The target is a YtkA-like domain-containing protein from Bdellovibrio.

Target sequence: MKALMLILSVCLFASCANPDYVSDDDQHLQNKPMADGAYFSKVRIMAKISWENAPTSEQANAFVLNFSAPSDQFNELAVSLWMPSMGHGSIPVKIEKINATQYRITDVYFLMPGDWDIRFTLKNNGVTIDSSYASMIVP

Starting minibinder sequence: SAEEAELARKAEQDPEARRLQPYVQELLREMERKFPPGRPLSPAQRRMRELTLEYIRHELEPVVERLRQ

This is the structural model for those sequences.
């Protein structure tokens, strides 16, 4: 009966929207995790996370990602959330470039409390050139 | 219904449905904790509830569609 409840939930919420969801990606596991930032070993820059408020699973979160230096090696940032213990992600975040070293990340929803990775991908004209992640426990 | 019962039987034996079940169940329990029935929700809470349900749907829809074949 548990699977029936899951199936009924899907049927009740039929919608046309197909946001960009993410799946597991081994590239992000190559770098050592930090809770407050990420090191990009290929472009050799650090990024620090500045939360607007302490992150929580109860509401939307937002942070600024601060790069240690500008870089012309990438022109695009992708950000996604992953819960390794459950093998699932979350809804897509919104990304706004503020300036050469800062991006504001909003709509950051941690759908349940626990261990979460924040995955960062640096792209140049659609091509992935580097990746990293931060890892934290969200209440 | 007979269709729902058949899908439930197939899902109980399907490896992908079995893999998703604990994660979806935990999300549903979290929603019941955050948004109990009968309590008014703020606009931000309504949005989070809607987005959580949309995520669950996104995860389950390919499995349900395959099992209906």
């Amino acid at each position: 009966m548990k699977a029936l409840m899951l199936i009924l939930s899907v049927c009740l919420f039929a919608s046309c929207a197909n946001p960009d969801y993410v799946s597991d990606d081994d590239q992000h596991l190559q770098n050592k995790p930090m809770a407050d930032g990420a090191y990009f070993s290929k472009v050799r820059i650090m990024a620090k996370i500045s939360w607007e408020n302490a992150p929580t699973s109860e509401q939307a979160n937002a942070f600024v990602l601060n790069f240690s230096a500008p870089s012309d090696q990438f022109n695009e940032l992708a950000v996604s959330l992953w819960m390794p213990s459950m093998g699932h992600g979350s809804i897509p975040v919104k990304i706004e470039k503020i300036n050469a070293t800062q991006y504001r990340i909003t709509d950051v929803y941690f759908l349940m409390p626990g261990d979460w990775d924040i995955r960062f991908t640096l792209k140049n004209n659609g091509v992935t050139i580097d990746s990293s992640y931060a890892s934290m426990i969200v209440p | 219904s007979a269709e729902e019962a058949e899908l439930a039987r197939k899902a109980e034996q399907d490896p992908e449905a079995r893999r998703l079940q604990p994660y979806v169940q935990e999300l549903l329990r979290e929603m019941e904790r955050k948004f109990p029935p009968g309590r008014p929700l703020s606009p931000a809470q309504r949005r989070m509830r809607e987005l959580t349900l949309e995520y669950i749907r996104h995860e389950l829809e390919p499995v349900v569609e395959r099992l209906r074949q």

None of these binders has been made or tested; all structures and binding effects are computed predictions.

## Candidate 1: E4L/Q21R/L53V

Should E4L/Q21R/L53V be made, recognition of the target is predicted to continue essentially unaltered. The binder shifts, and its position 4, in helix 1, trades target Leu8 for Ser9. Binder positions 21 and 53 have no consistent partner before or after. The starting design remains the incumbent.

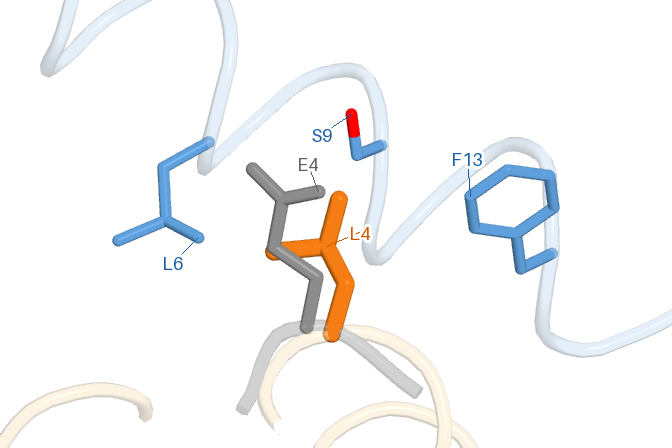
E4L near target Leu6, Ser9 and Phe13, with the old binder overlaid on the new pose (old side chain gray, new orange, target residues blue). These views use one predicted model apiece and draw its polar contacts as dashes; the text goes by what most predictions agree on, which may be fewer bonds.

## Candidate 2: T52W/R57N

What T52W/R57N does to predicted binding is reduce it. In the incumbent's helix 3, Thr52 grazes target Leu111, while Arg57 lies against target Val10, Phe13 and Ala14 and hydrogen-bonds to that valine's backbone. The candidate cannot be placed reliably. Tryptophan may be too bulky, asparagine too short, or both.

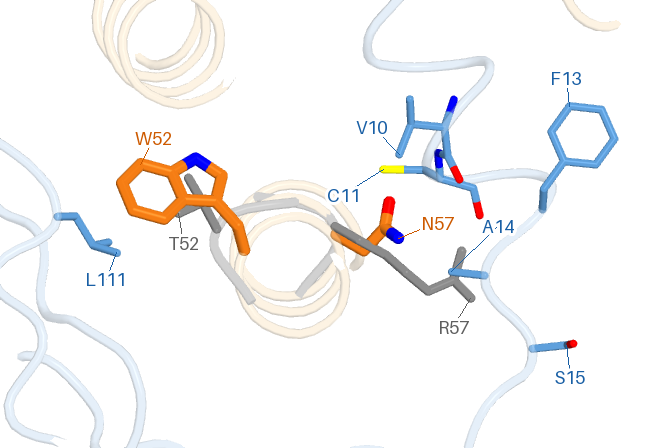
R57N and T52W with target Val10, Phe13, Ala14 and Leu111.

## Candidate 3: L27M/K34Y

Mutant L27M/K34Y; modelled target binding diminished. In the incumbent's helix 2, Leu27 nestles against target Leu111 and Met112, and Lys34 meets target Glu58 and hydrogen-bonds to the Ser57 backbone. No dependable arrangement emerges for the candidate. Flexible methionine may fit the hydrophobic patch less snugly, and tyrosine may miss lysine's backbone bond.

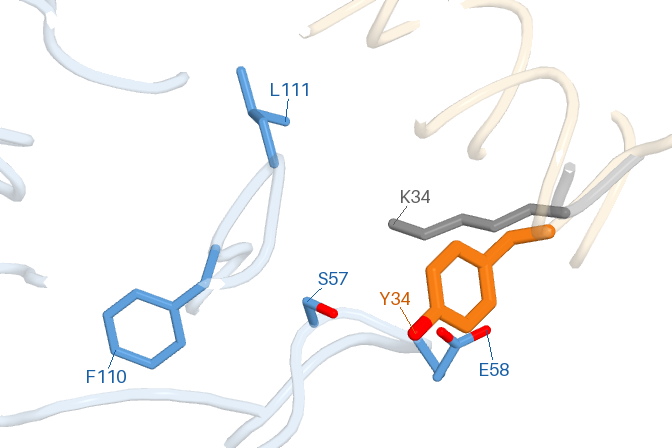
K34Y overlaid on the earlier pose, with target Ser57, Glu58, Phe110 and Leu111.

## Candidate 4: E30K

Should E30K be made, recognition is expected to deteriorate. Binder Glu30 rests on target Met112 and Pro113, close to the likewise negative Glu58. Reversing the charge looks attractive, yet leaves the binding geometry uncertain, so simple charge pairing does not explain this position.

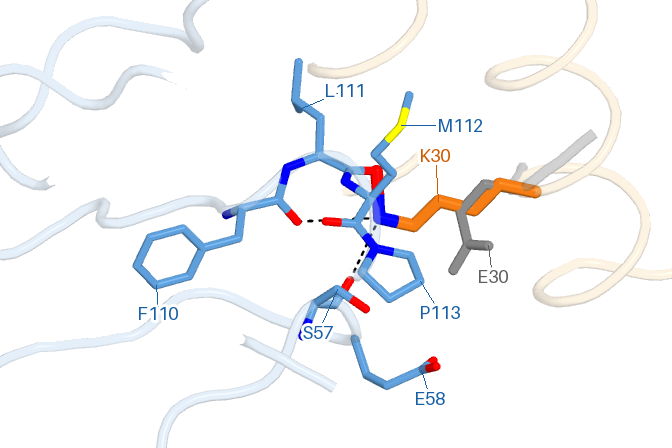
E30K with target Glu58, Leu111, Met112 and Pro113.

## Candidate 5: V24S/L53I

What V24S/L53I does to computed binding is essentially nothing. Binder position 24 moves from target Leu6 to Ile7, and binder Ile53 skims target Ala14. The binder's Thr52 and Val64 settle against target Leu111 and Leu8, respectively, while its Lys34 leaves target Glu58. These exchanges may cancel or matter little. The starting design stays.

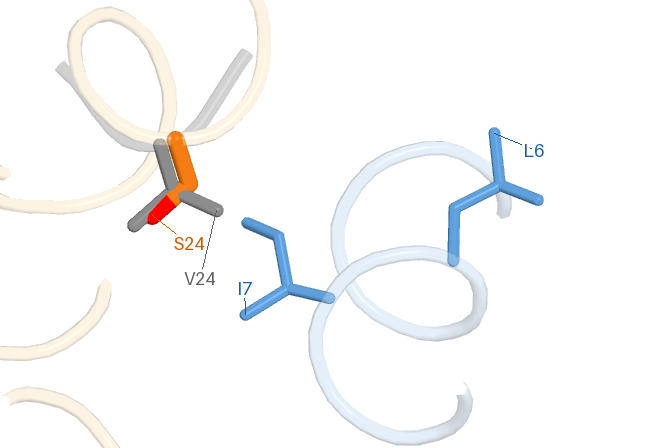
V24S beside target Leu6 and Ile7.

## Candidate 6: Y55F

Mutant Y55F; predicted target binding enhanced. Without its hydroxyl, this helix 3 ring gives up a hydrogen bond to the target's Gly89 backbone and contact with Tyr21. It keeps target Gly89, Ser90 and Leu111 as neighbours and adds Ile91. A wholly nonpolar ring plausibly suits the flanking isoleucine and leucine well enough to outweigh the lost bond. This candidate becomes the incumbent.

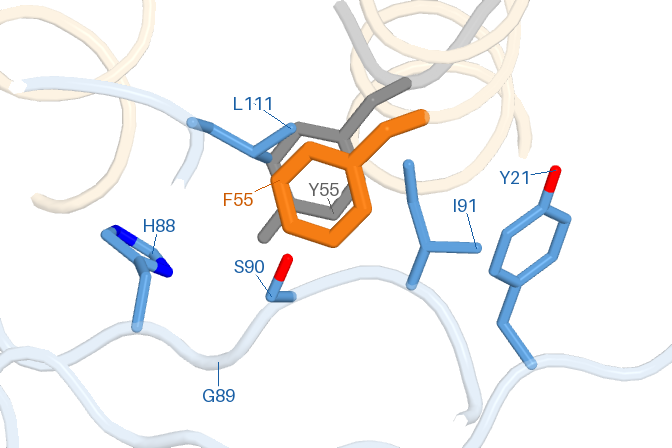
Y55F among target Tyr21, Gly89, Ser90, Ile91 and Leu111.

## Candidate 7: E4A/M48R/H58R

Should E4A/M48R/H58R be made, modelled recognition will weaken. The incumbent's Met48 leans on target Tyr109 and Leu111, whereas its Glu4 only brushes target Ser9 and its His58 has no regular partner. Putting arginine's charge against that hydrophobic surface is a possible cause, but the mutations come together and the candidate's placement is unresolved.

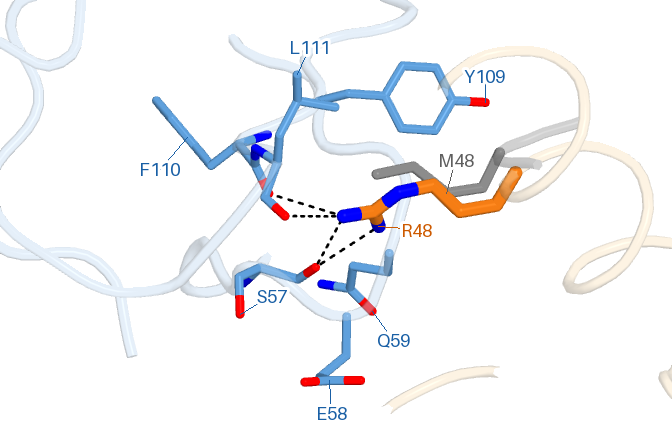
M48R with target Glu58, Gln59, Tyr109 and Leu111.

## Candidate 8: L60N

What L60N does to predicted binding, relative to the incumbent, is next to nothing. Binder Leu60 sits against target Ile7 and Cys11; Asn60, in a repositioned binder, hardly reaches target Val10. Hydrophobic contact with this N-terminal stretch of the target therefore seems dispensable. The mutation is not kept.

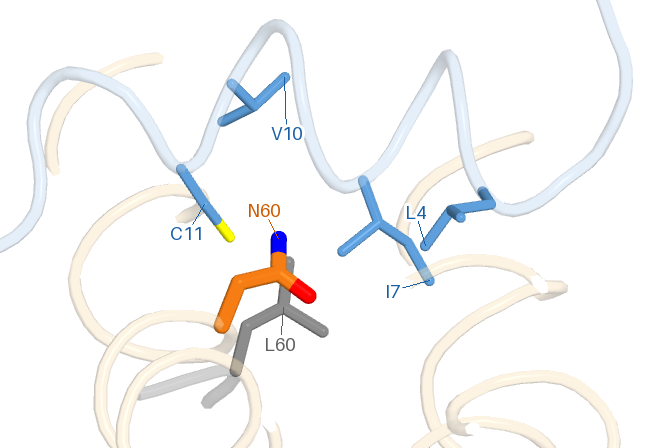
L60N with target Leu4, Ile7, Val10 and Cys11.

## Candidate 9: E30Q/M48H

Mutant E30Q/M48H; computed target binding greatly enhanced. Binder Gln30 sheds a negative charge, keeping target Met112 but releasing Pro113. Binder His48 retains target Tyr109 and exchanges Leu111 for Gln59; a polar ring may suit this pairing of aromatic and amide neighbours.

Nearby, binder Arg47 gains a salt bridge to target Asp107, despite approaching the positive Lys94, while binder Lys34 comes away from target Glu58. Neither mutation is tried alone, and both enter the incumbent.

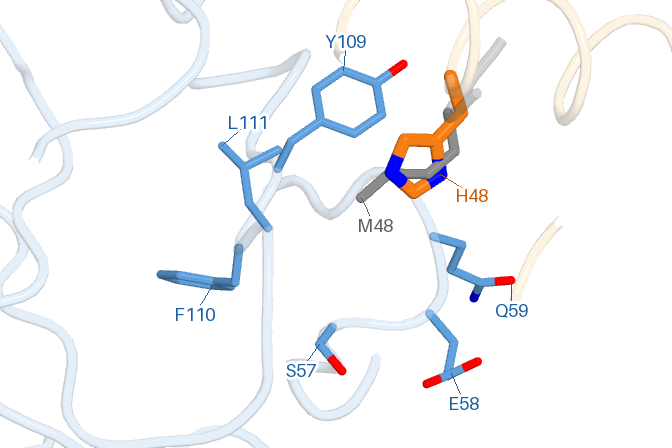
M48H with target Gln59, Tyr109 and Leu111.

## Candidate 10: E26G/Q30E/E65A

Should E26G/Q30E/E65A be made, recognition is expected to stay about level. Binder Gly26 loses most contact with target Met112, and binder position 65 remains unengaged. The restored Glu30 regains target Pro113 but sits near the like-charged Glu58, which binder Lys34 touches again. Tolerance of this reversal hints that His48 matters more than Gln30, although the accompanying mutations blur the comparison. The incumbent stands.

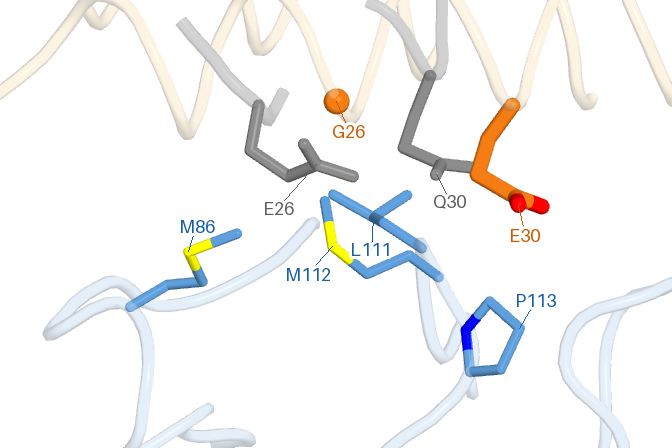
Q30E and E26G with target Met86, Leu111, Met112 and Pro113.

## Candidate 11: E12N/R33Y/R47N

What E12N/R33Y/R47N does to modelled binding is reduce it sharply. Two salt bridges disappear: binder Arg33 to target Glu58, and binder Arg47 to target Asp107. The latter arginine's hydrogen bond to target Tyr109 goes too, and the neutral replacements make only glancing contact.

Binder position 12 also leaves target Met1, and the binder slides off target Ala3 and Ile7 while gaining contacts at His88 and Gly89. The lost charge pairs are the likeliest cause, though their shares cannot be separated.

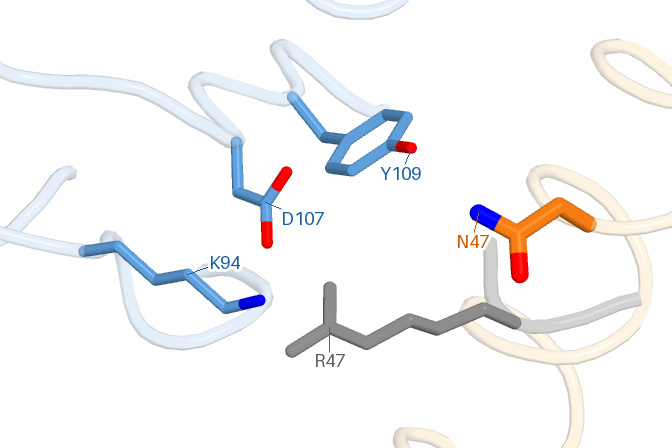
R47N with target Lys94, Asp107 and Tyr109.

## Candidate 12: E16D

Mutant E16D; predicted target binding preserved. The shorter side chain keeps its charge, and neither version engages the target consistently. Binder Tyr23 picks up a hydrogen bond to the target's Gly89 backbone without evident benefit, and the incumbent is unchanged.

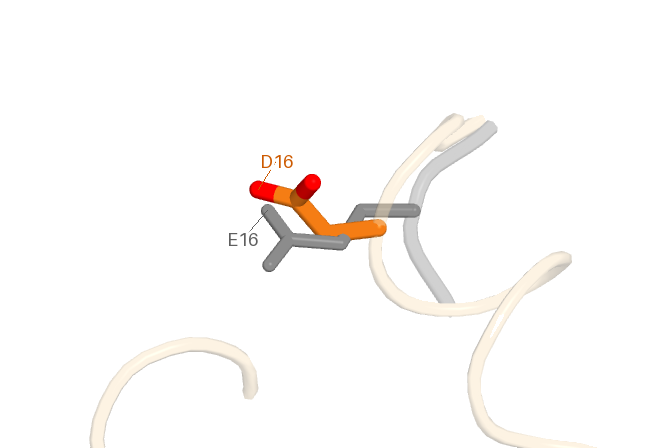
E16D, with no target residue near enough to draw.

## Candidate 13: R33A/R57P

Should R33A/R57P be made, recognition is predicted to deteriorate severely. Binder Ala33 cannot form the salt bridge to target Glu58. Binder Pro57 loses arginine's contacts with target Cys11 and Ala14 and its hydrogen bond to Asn18; lacking a backbone NH, it may also distort helix 3. The binder moves, and new contacts with target Glu58, Gln59 and Pro113 apparently fail to compensate. Either mutation could be responsible.

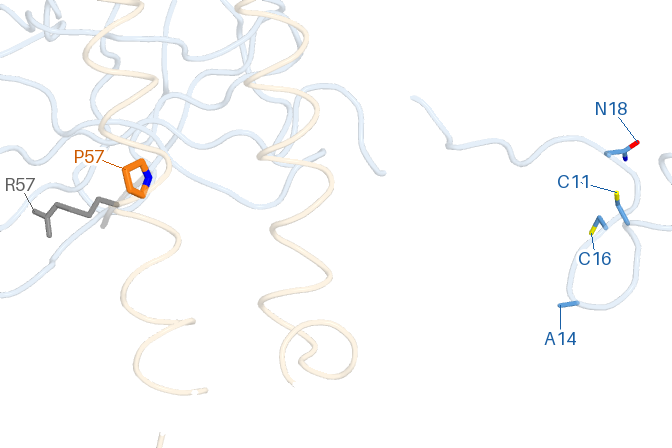
R57P with target Cys11, Ala14, Cys16 and Asn18.

## Candidate 14: P22A/R39Q/E50D

What P22A/R39Q/E50D does to computed binding is improve it. Binder Pro22 only grazes target Met86, and none of the three new residues holds a target contact. The binder resettles, letting go of target Ala3 and Ile7. Contacts do not explain the gain; alanine may support helix 2 better than proline, but that effect is not isolated. All three mutations are carried forward.

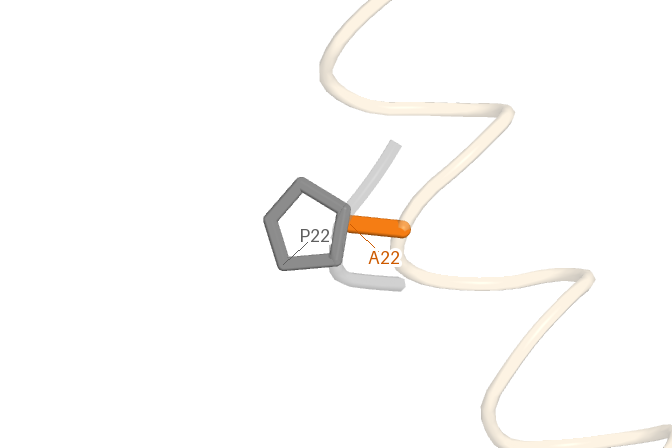
P22A, with no target residue within drawing range.

## Candidate 15: Q25A/E26G/Q30E

Mutant Q25A/E26G/Q30E; expected target binding roughly preserved. Although the binder shifts, its position 25 stays free, its Gly26 again nearly loses target Met112, and its Glu30 touches both that methionine and target Pro113. The side chain at binder position 26 again appears to contribute little. The incumbent is retained.

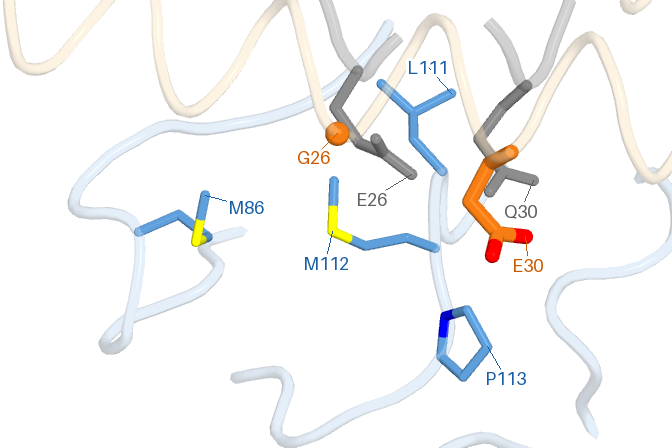
Q30E and E26G beside target Met86, Leu111, Met112 and Pro113.

## Candidate 16: R33S/K34F/L51N

Should R33S/K34F/L51N be made, modelled recognition will fall steeply. In the incumbent, Arg33 pairs with target Glu58, Lys34 hydrogen-bonds to the backbones of target Ser57 and Leu111, and Leu51 fits against target Ile91 and Tyr109. The replacements respectively lack the charge, the side-chain donor and the hydrophobic surface for those roles. No trustworthy complex emerges, and any of these losses may contribute.

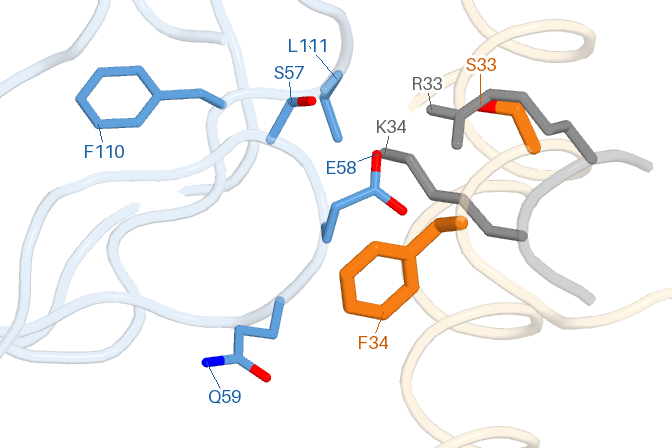
K34F and R33S overlaid on the earlier pose, with target Ser57, Glu58, Gln59 and Leu111.

## The resulting design

Candidate 14 is the best overall. It carries P22A/E30Q/R39Q/M48H/E50D/Y55F and is predicted to bind far better than the start, through a confidently modelled interface.

Final sequence: SAEEAELARKAEQDPEARRLQAYVQELLRQMERKFPPGQPLSPAQRRHRDLTLEFIRHELEPVVERLRQ

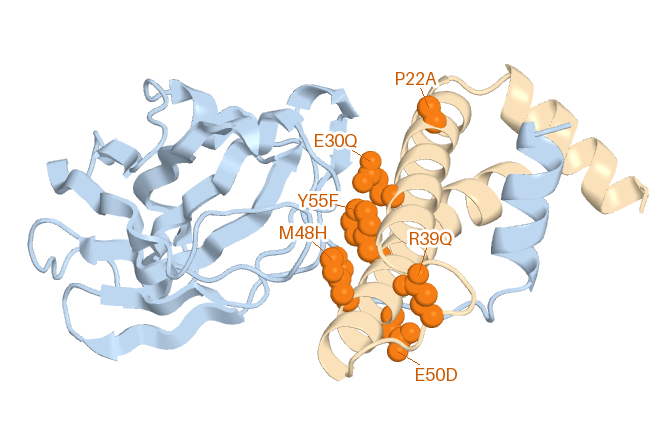
The final complex, with the target pale blue, the binder pale orange and side chains that differ from the start as orange spheres.

The predictions favor a hydrophobic centre, with binder Leu27, Leu51 and Phe55 covering target Ile91, Tyr109, Leu111 and Met112. Phenylalanine over tyrosine at 55 is the only gain traced to a single mutation. Binder Tyr23 and Glu59 both engage target His88, but neither is varied.

Around that centre, they favor long, positive binder side chains: Arg33 for target Glu58, Arg47 for target Asp107, and Lys34 for the target backbone. Every steep decline includes the loss of Arg33, though always alongside other mutations. Binder His48, facing target Gln59 and Tyr109, is favored together with glutamine or glutamate at binder position 30.

The predictions argue against lysine at binder position 30 and, less certainly because the mutations are combined, against arginine at 48, tryptophan at 52, and proline or asparagine at 57. They give little reason to pursue the target's N-terminal stretch, which the final interface does without.